Q: The target is the regulator of competence-specific genes from Bradyrhizobium.

Target sequence: MNREFLIDLFADFGPVAIRKMFSGYGISADGVNFALALRAGLFFRADEVTIPDFEAEGSKPFQYATRAKTVVVNSYWELPARLFDDSEELSQWARAALAAAQRAKVKKRPKLKKAAKKVAKKPPANKRTIKKAVRRVGKGA

Starting minibinder: EEEEEERIQRIFQERFEDLIDAAEELQREASKTGDEEVEERVDAVFERSFKDLIAYFARLLRELRRRRRRR

Backbone model:
């Protein structure tokens, strides 16, 4: 898949940035990557919200074979082939992929940033996990 | 052991996502140079990093399964 094909494919979704990545292309909107165009196929960012839709279509997550083991990359799933001929529905799937990528960024922020906000507020009355356990969020795995 | 594998899998996914974010940012800066060779060099670095990350993760999972079977 070349750059012009990808721009046209996402025409109904809107403008995308397409950059060289992993011997293919990374595809982003608003500075957020939501798809990878690789030799193995076109893969959209996915999470627990969207994976059921891919499974219902019989799609699979991106897999990378090594001598030791095949590794499954569960955060990127192959776009159903039928959508290449349906740009309106493809746009719906692209928006869902962008949303999944944005949700992943939000999850990262609580680990790096938001522990301090909880310090300022007491939980509701009758709270058994007291005060400082919440303030130690940044240490949790 | 299943919890340990799940935690390692989650760490892998986070590292992979971080790698994609870094590649996106650096390719955006590389495109400002107007030099295609800079973009190719950036891609080569991240492609190697991706392969290294995958290989490391595959070895970890294989070793965890060996420990589980033997112990």
């Amino acid at each position: 898949m070349n750059r012009e094909f990808l721009i046209d494919l996402f025409a109904d979704f809107g403008p995308v940035a397409i950059r060289k990545m992993f011997s293919g292309y990374g595809i982003s909107a608003d500075g957020v990557n939501f798809a990878l165009a690789l030799r193995a196929g076109l893969f959209f960012r996915a999470d627990e919200v969207t994976i059921p839709d891919f499974e219902a279509e019989g799609s699979k997550p991106f897999q990378y074979a090594t001598r030791a083991k095949t590794v499954v990359v569960n955060s990127y799933w192959e776009l159903p082939a039928r959508l290449f001929d349906d740009s309106e529905e493809l746009s719906q799937w692209a928006r869902a992929a962008l949303a999944a990528a944005q949700r992943a960024k939000v999850k990262k922020r609580p680990k790096l940033k938001k522990a301090a906000k909880k310090v300022a507020k007491k939980p509701p009355a009758n709270k058994r996990t007291i005060k400082k356990a919440v303030r130690r969020v940044g240490k949790g795995a | 052991e299943e919890e340990e594998e799940e935690r390692i899998q989650r760490i892998f996914q986070e590292r992979f996502e971080d790698l994609i974010d870094a590649a996106e940012e650096l390719q955006r800066e590389a495109s400002k140079t107007g030099d295609e060779e800079v973009e190719e060099r950036v891609d080569a670095v991240f492609e190697r990093s991706f392969k290294d990350l995958i290989a490391y993760f595959a070895r970890l999972l294989r070793e965890l399964r060996r420990r589980r079977r033997r112990r």

All structures and outcomes here are computed predictions, not assay results.

Is the binder's Q13→R + F57→V variant stronger?

A: No, it is predicted to bind about as well, so the starting design stays. On the binder's first helix, Q13 rests against target N74, whereas arginine only grazes that area. On the second helix, valine keeps phenylalanine's contact with target V71, suggesting that a large ring is unnecessary there.

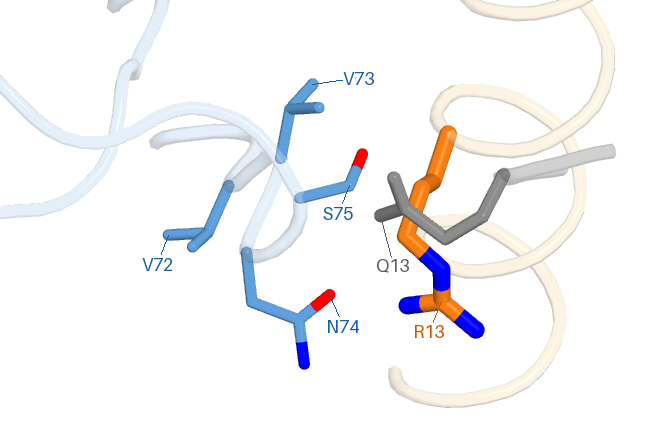
Q13→R beside target V72 to S75, with the old side chain gray, the new one orange and target residues blue. Here and below, any dashes link polar atoms that lie close in one sampled model; the text counts only contacts that most of the models share.

Q: Does R10→D + I20→L loosen the binder's hold?

A: No, the predicted hold is essentially unaffected, and neither mutation is kept. Position 10 has no lasting contact in either form. Leucine at 20 still meets target M21, F22 and Y76 but lets go of N33 and L36. This largely hydrophobic patch seems to tolerate a similar side chain.

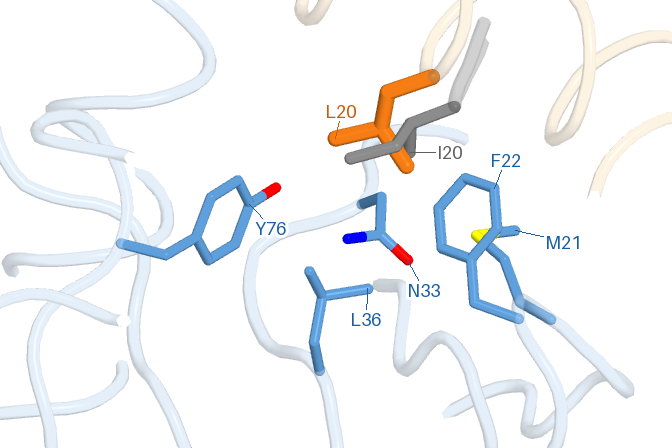
I20→L among target M21, F22, N33, L36 and Y76.

Q: What does F12→I + L19→F do to binding?

A: Nothing notable; predicted binding holds steady, and the starting design remains. Position 12 keeps target V71 and trades V73 for K69. Binder L19 lies against target F22, which the larger phenylalanine only brushes, so extra bulk does not guarantee closer packing.

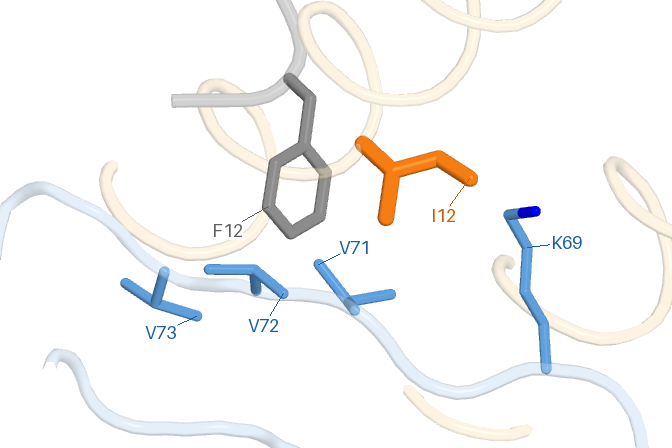
F12→I near target K69, V71, V72 and V73.

Q: Is the E14→R + E17→R variant a stronger binder?

A: No, it is predicted to be weaker and is dropped. Position 14 loses a faint contact with target K108. Binder E17 forms a salt bridge with target R45, and arginine turns that into two neighboring positive charges. Repulsion is a plausible cause, though the mutations are not separated.

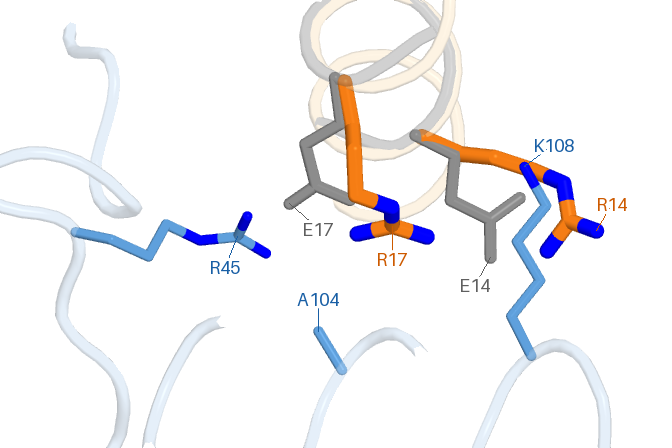
E14→R + E17→R near target R45, A104 and K108, with the old binder laid onto the new pose.

Q: Does R10→N + R65→K reduce the hold on the target?

A: No, the modelled hold is about the same, and neither carries forward. Position 10 still lacks a steady partner. Lysine at 65, on the second helix, leaves a positive charge near target K69, just as arginine does.

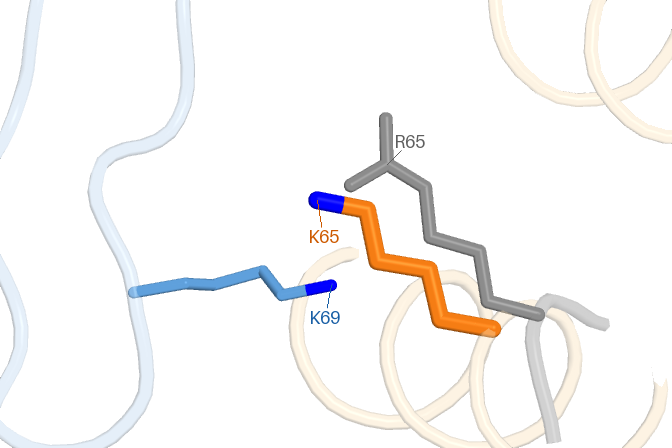
R65→K beside target K69.

Q: What does I11→K + E39→I do to binding?

A: It strengthens predicted binding, making this the best design so far and the base for what follows. Position 11 makes no steady contact before or after. On the second helix, E39 scarcely reaches target K20, while isoleucine settles against it. Lysine's long hydrocarbon stem can suit a nonpolar neighbor, which may explain the gain, although the credit belongs to the pair.

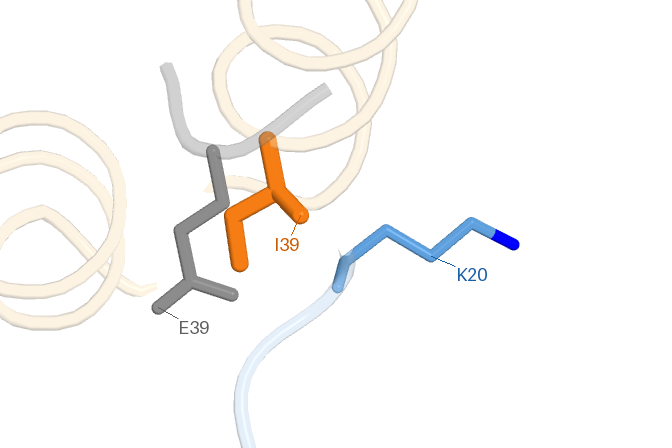
E39→I beside target K20.

Q: Is the I20→V + E24→Y variant a stronger binder?

A: No, it is expected to bind about as well and is not kept. The smaller valine retains target F22, N33 and L36 but loses M21 and Y76. One turn along, tyrosine replaces glutamate's hydrogen bond to target S28 with packing against S28, G31 and N33 and a hydrogen bond to the G31 backbone. Gains and losses may cancel.

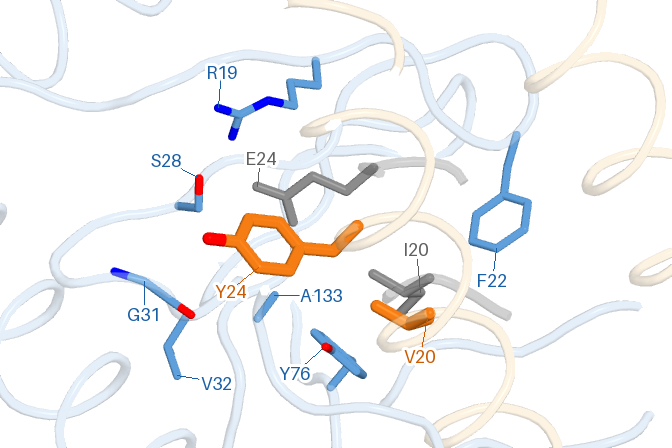
I20→V + E24→Y with target residues including F22, S28, G31 and Y76.

Q: Does D43→M + F46→D weaken the binder's grip?

A: Yes, the predicted grip is far weaker, and both are discarded. Binder D43, on the second helix, nestles against target K20 and M21 and hydrogen-bonds to the backbone of F22 and S23. Methionine cannot match those bonds and only skims K20. Aspartate at 46 also gives up a light contact with target F22, so either mutation could contribute.

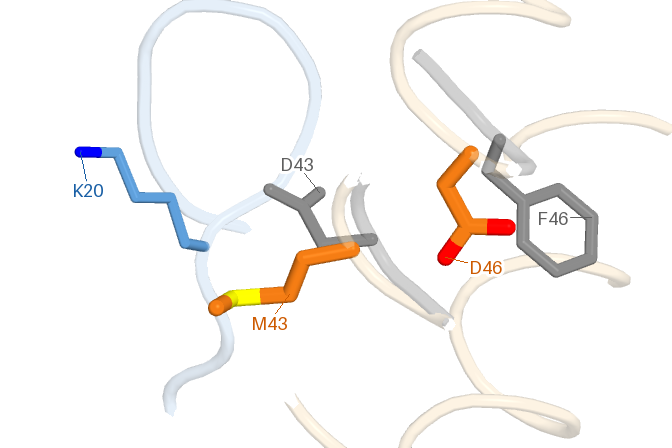
D43→M + F46→D near target K20, with the old binder laid onto the new pose.

Q: What does A23→V + D43→V do to binding?

A: It greatly weakens predicted binding, so neither stays. Binder position 23 touches target M21 in both forms. Valine at 43 keeps only target K20 and has no side-chain oxygen to accept hydrogen bonds. Those missing backbone bonds are again a likely cause.

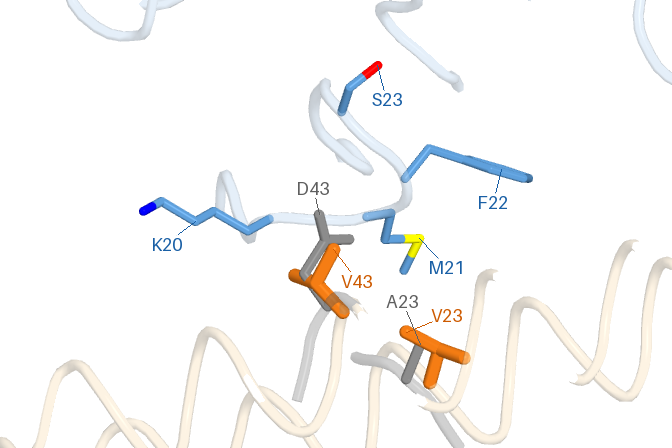
A23→V + D43→V beside target K20, M21, F22 and S23.

Q: Is the E24→F + D43→S variant a stronger binder?

A: No, it is predicted to be far weaker and is set aside. Serine is polar, yet it too loses the backbone bonds and retains only target K20. Phenylalanine at 24 exchanges the bond to target S28 for packing on M21, G26, I27, N33 and L36. Meanwhile, binder F16 comes away from target F22, L36 and Y76, so the disturbance extends beyond the mutated sites.

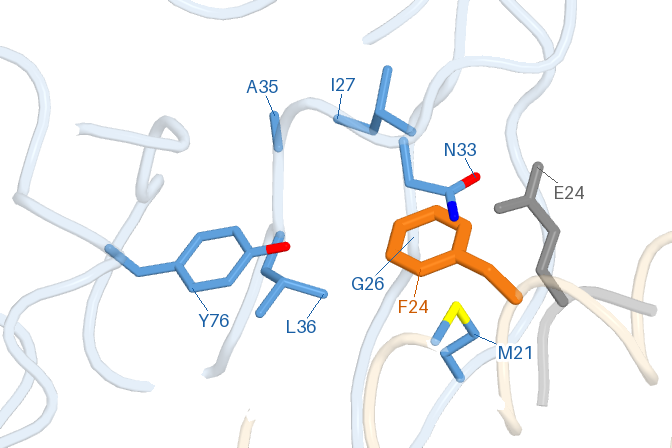
E24→F among target residues including M21, G26, I27, N33 and L36.

Q: Does Q9→L + D43→Y reduce the binder's hold?

A: Yes, the computed hold falls sharply, and the variant is dropped. Leucine loses glutamine's hydrogen bond to the backbone of target V72. Tyrosine preserves contact with target K20 and M21 but not the bonds to F22 and S23. Each D43 replacement comes with another mutation, but together they suggest that packing cannot substitute for the carboxylate's hydrogen bonds.

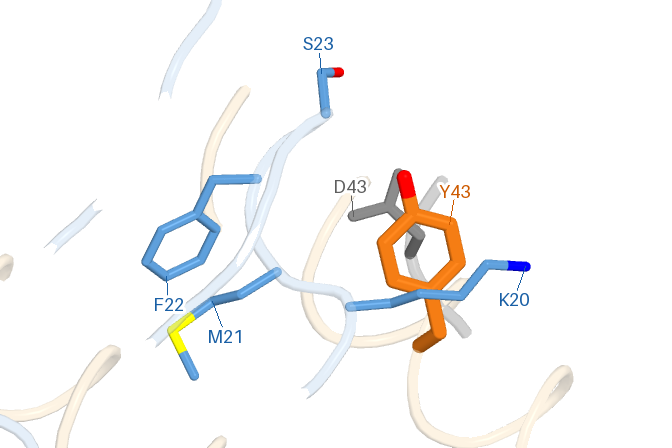
D43→Y beside target K20, M21, F22 and S23.

Q: What does F16→V + E24→Q do to binding?

A: It weakens predicted binding by a large margin and is not adopted. Binder F16, on the first helix, spans target F22, L36, V73 and Y76, while valine reaches only V73. Glutamine at 24 swaps the bond to target S28 for backbone bonds at G31 and N33. Since tyrosine at 24 is tolerated alongside I20→V, the missing ring at 16 is the likelier cause.

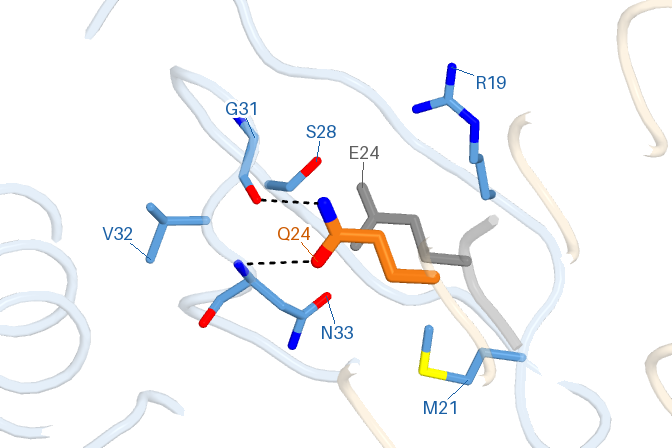
E24→Q near target residues including S28, G31 and N33.

Q: Is the I39→F + F50→Y variant a stronger binder?

A: No, it is predicted to be much weaker, and neither mutation is kept. In the best design so far, I39 lies against target K20, and F50 sits among target F22, F62 and Y64. Added bulk or a hydroxyl might fit poorly, but the variant has no reliable bound structure, so contacts cannot settle the cause.

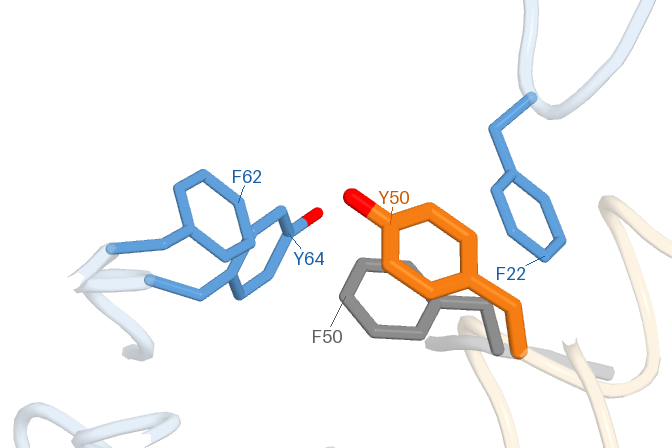
F50→Y with target F22, F62 and Y64.

Q: Does Q9→F + D18→E loosen the hold?

A: Yes, the predicted hold is reduced, so both are left behind. Phenylalanine only grazes target V72, without glutamine's backbone bond. Glutamate at 18 keeps the charge yet loses the salt bridge to target K108, hinting that length matters. The V72 bond also vanishes with F12→I + L19→F at no evident cost, which points tentatively to position 18.

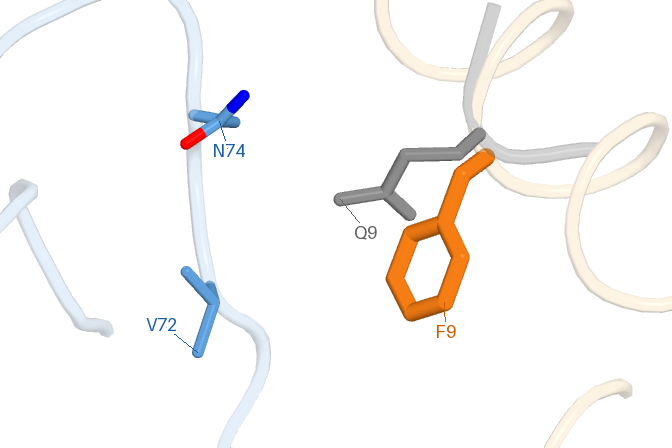
Q9→F near target V72 and N74.

Q: What does I20→W + R62→L do to binding?

A: It severely weakens predicted binding, and the variant is discarded. Binder I20 fits among target M21, F22, N33, L36 and Y76, whereas R62, late in the second helix, hardly meets target A68. Tryptophan may be too large for a site that tolerates leucine and valine, but no dependable pose is available to confirm that.

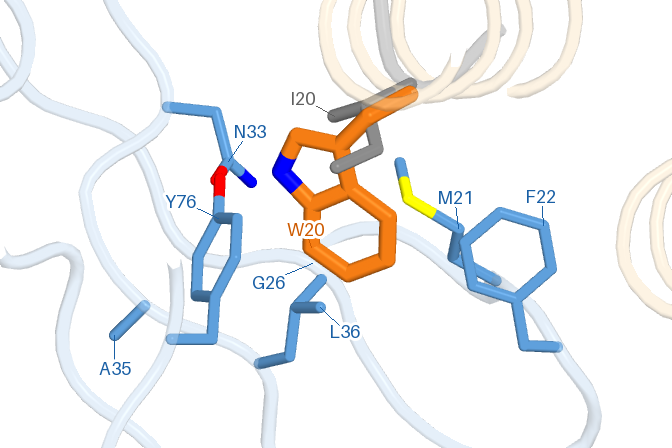
I20→W among target residues including M21, F22, L36 and Y76, with the variant laid onto the earlier design's pose.

Q: Is the E17→D + F46→M variant a stronger binder?

A: Yes, it is predicted to be stronger and becomes the best design so far. The shorter aspartate keeps the salt bridge to target R45, though it loses the packing there and a bridge to K108. Methionine, like phenylalanine, only brushes target F22. Elsewhere, binder E47 gains contact with target F22, and binder A58 with target K69. A small resettling may help, as the mutated residues' own contacts do not explain the gain.

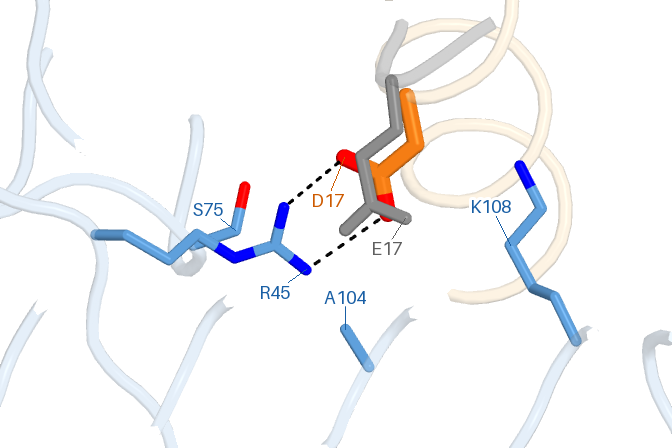
E17→D near target R45, S75, A104 and K108.

Q: Does S31→E + R65→A reduce how well the binder holds on?

A: No, the predicted hold becomes firmer, and both mutations are kept. On the first helix, S31 has no steady partner, while glutamate forms salt bridges with target R3 and R19 and lies along R19. Alanine at 65 removes a positive charge near target K69. Both plausibly improve the charge match, but their shares are unknown.

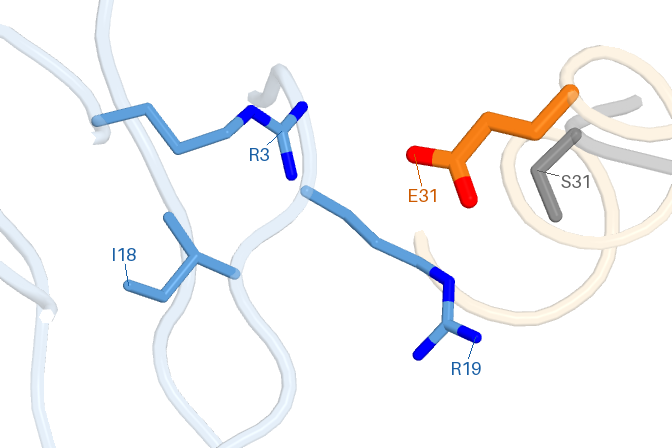
S31→E beside target R3, I18 and R19.

Q: Which design is best overall?

A: The one carrying I11→K + E17→D + S31→E + E39→I + F46→M + R65→A. It is predicted to bind far better than the start, with a confidently modelled interface.

Final sequence: EEEEEERIQRKFQERFDDLIDAAEELQREAEKTGDEEVIERVDAVMERSFKDLIAYFARLLRELARRRRRR

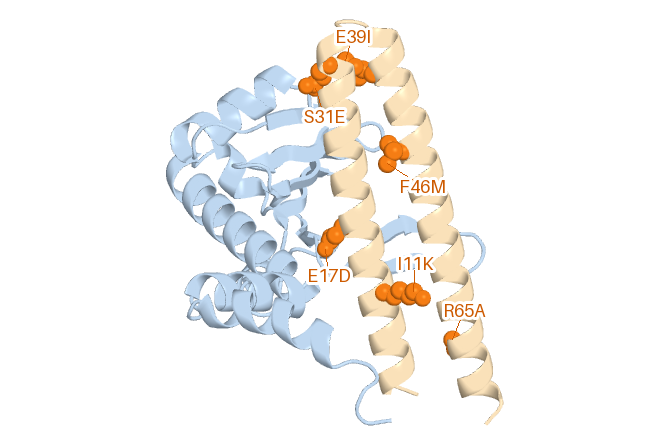
The final complex, with the target pale blue, the binder pale orange and side chains that differ from the start as orange spheres.

Q: What does this target want from a binder?

A: The predictions favor a hydrophobic center around target F22, supplied by the binder's aromatic F16 and F50 and a medium-sized aliphatic residue at 20. Beside it, they favor aspartate at binder position 43, bonding to the backbone of target F22 and S23, and isoleucine at 39 against target K20.

Around that center, they favor acidic side chains facing the target's basic ones: binder D17 with target R45, D18 with target K108 and R109, D21 with target K105, E24 with target R19, and E31 with target R3 and R19. A small neutral residue appears to suit binder position 65, while 12, 13 and 57 seem more forgiving.

Because the mutations come in pairs, these individual preferences are inferences. On that basis, the predictions favor binders that avoid replacing D43, shrinking F16, putting a positive charge at 17, lengthening D18, or adding bulk at 20, 39 or 50.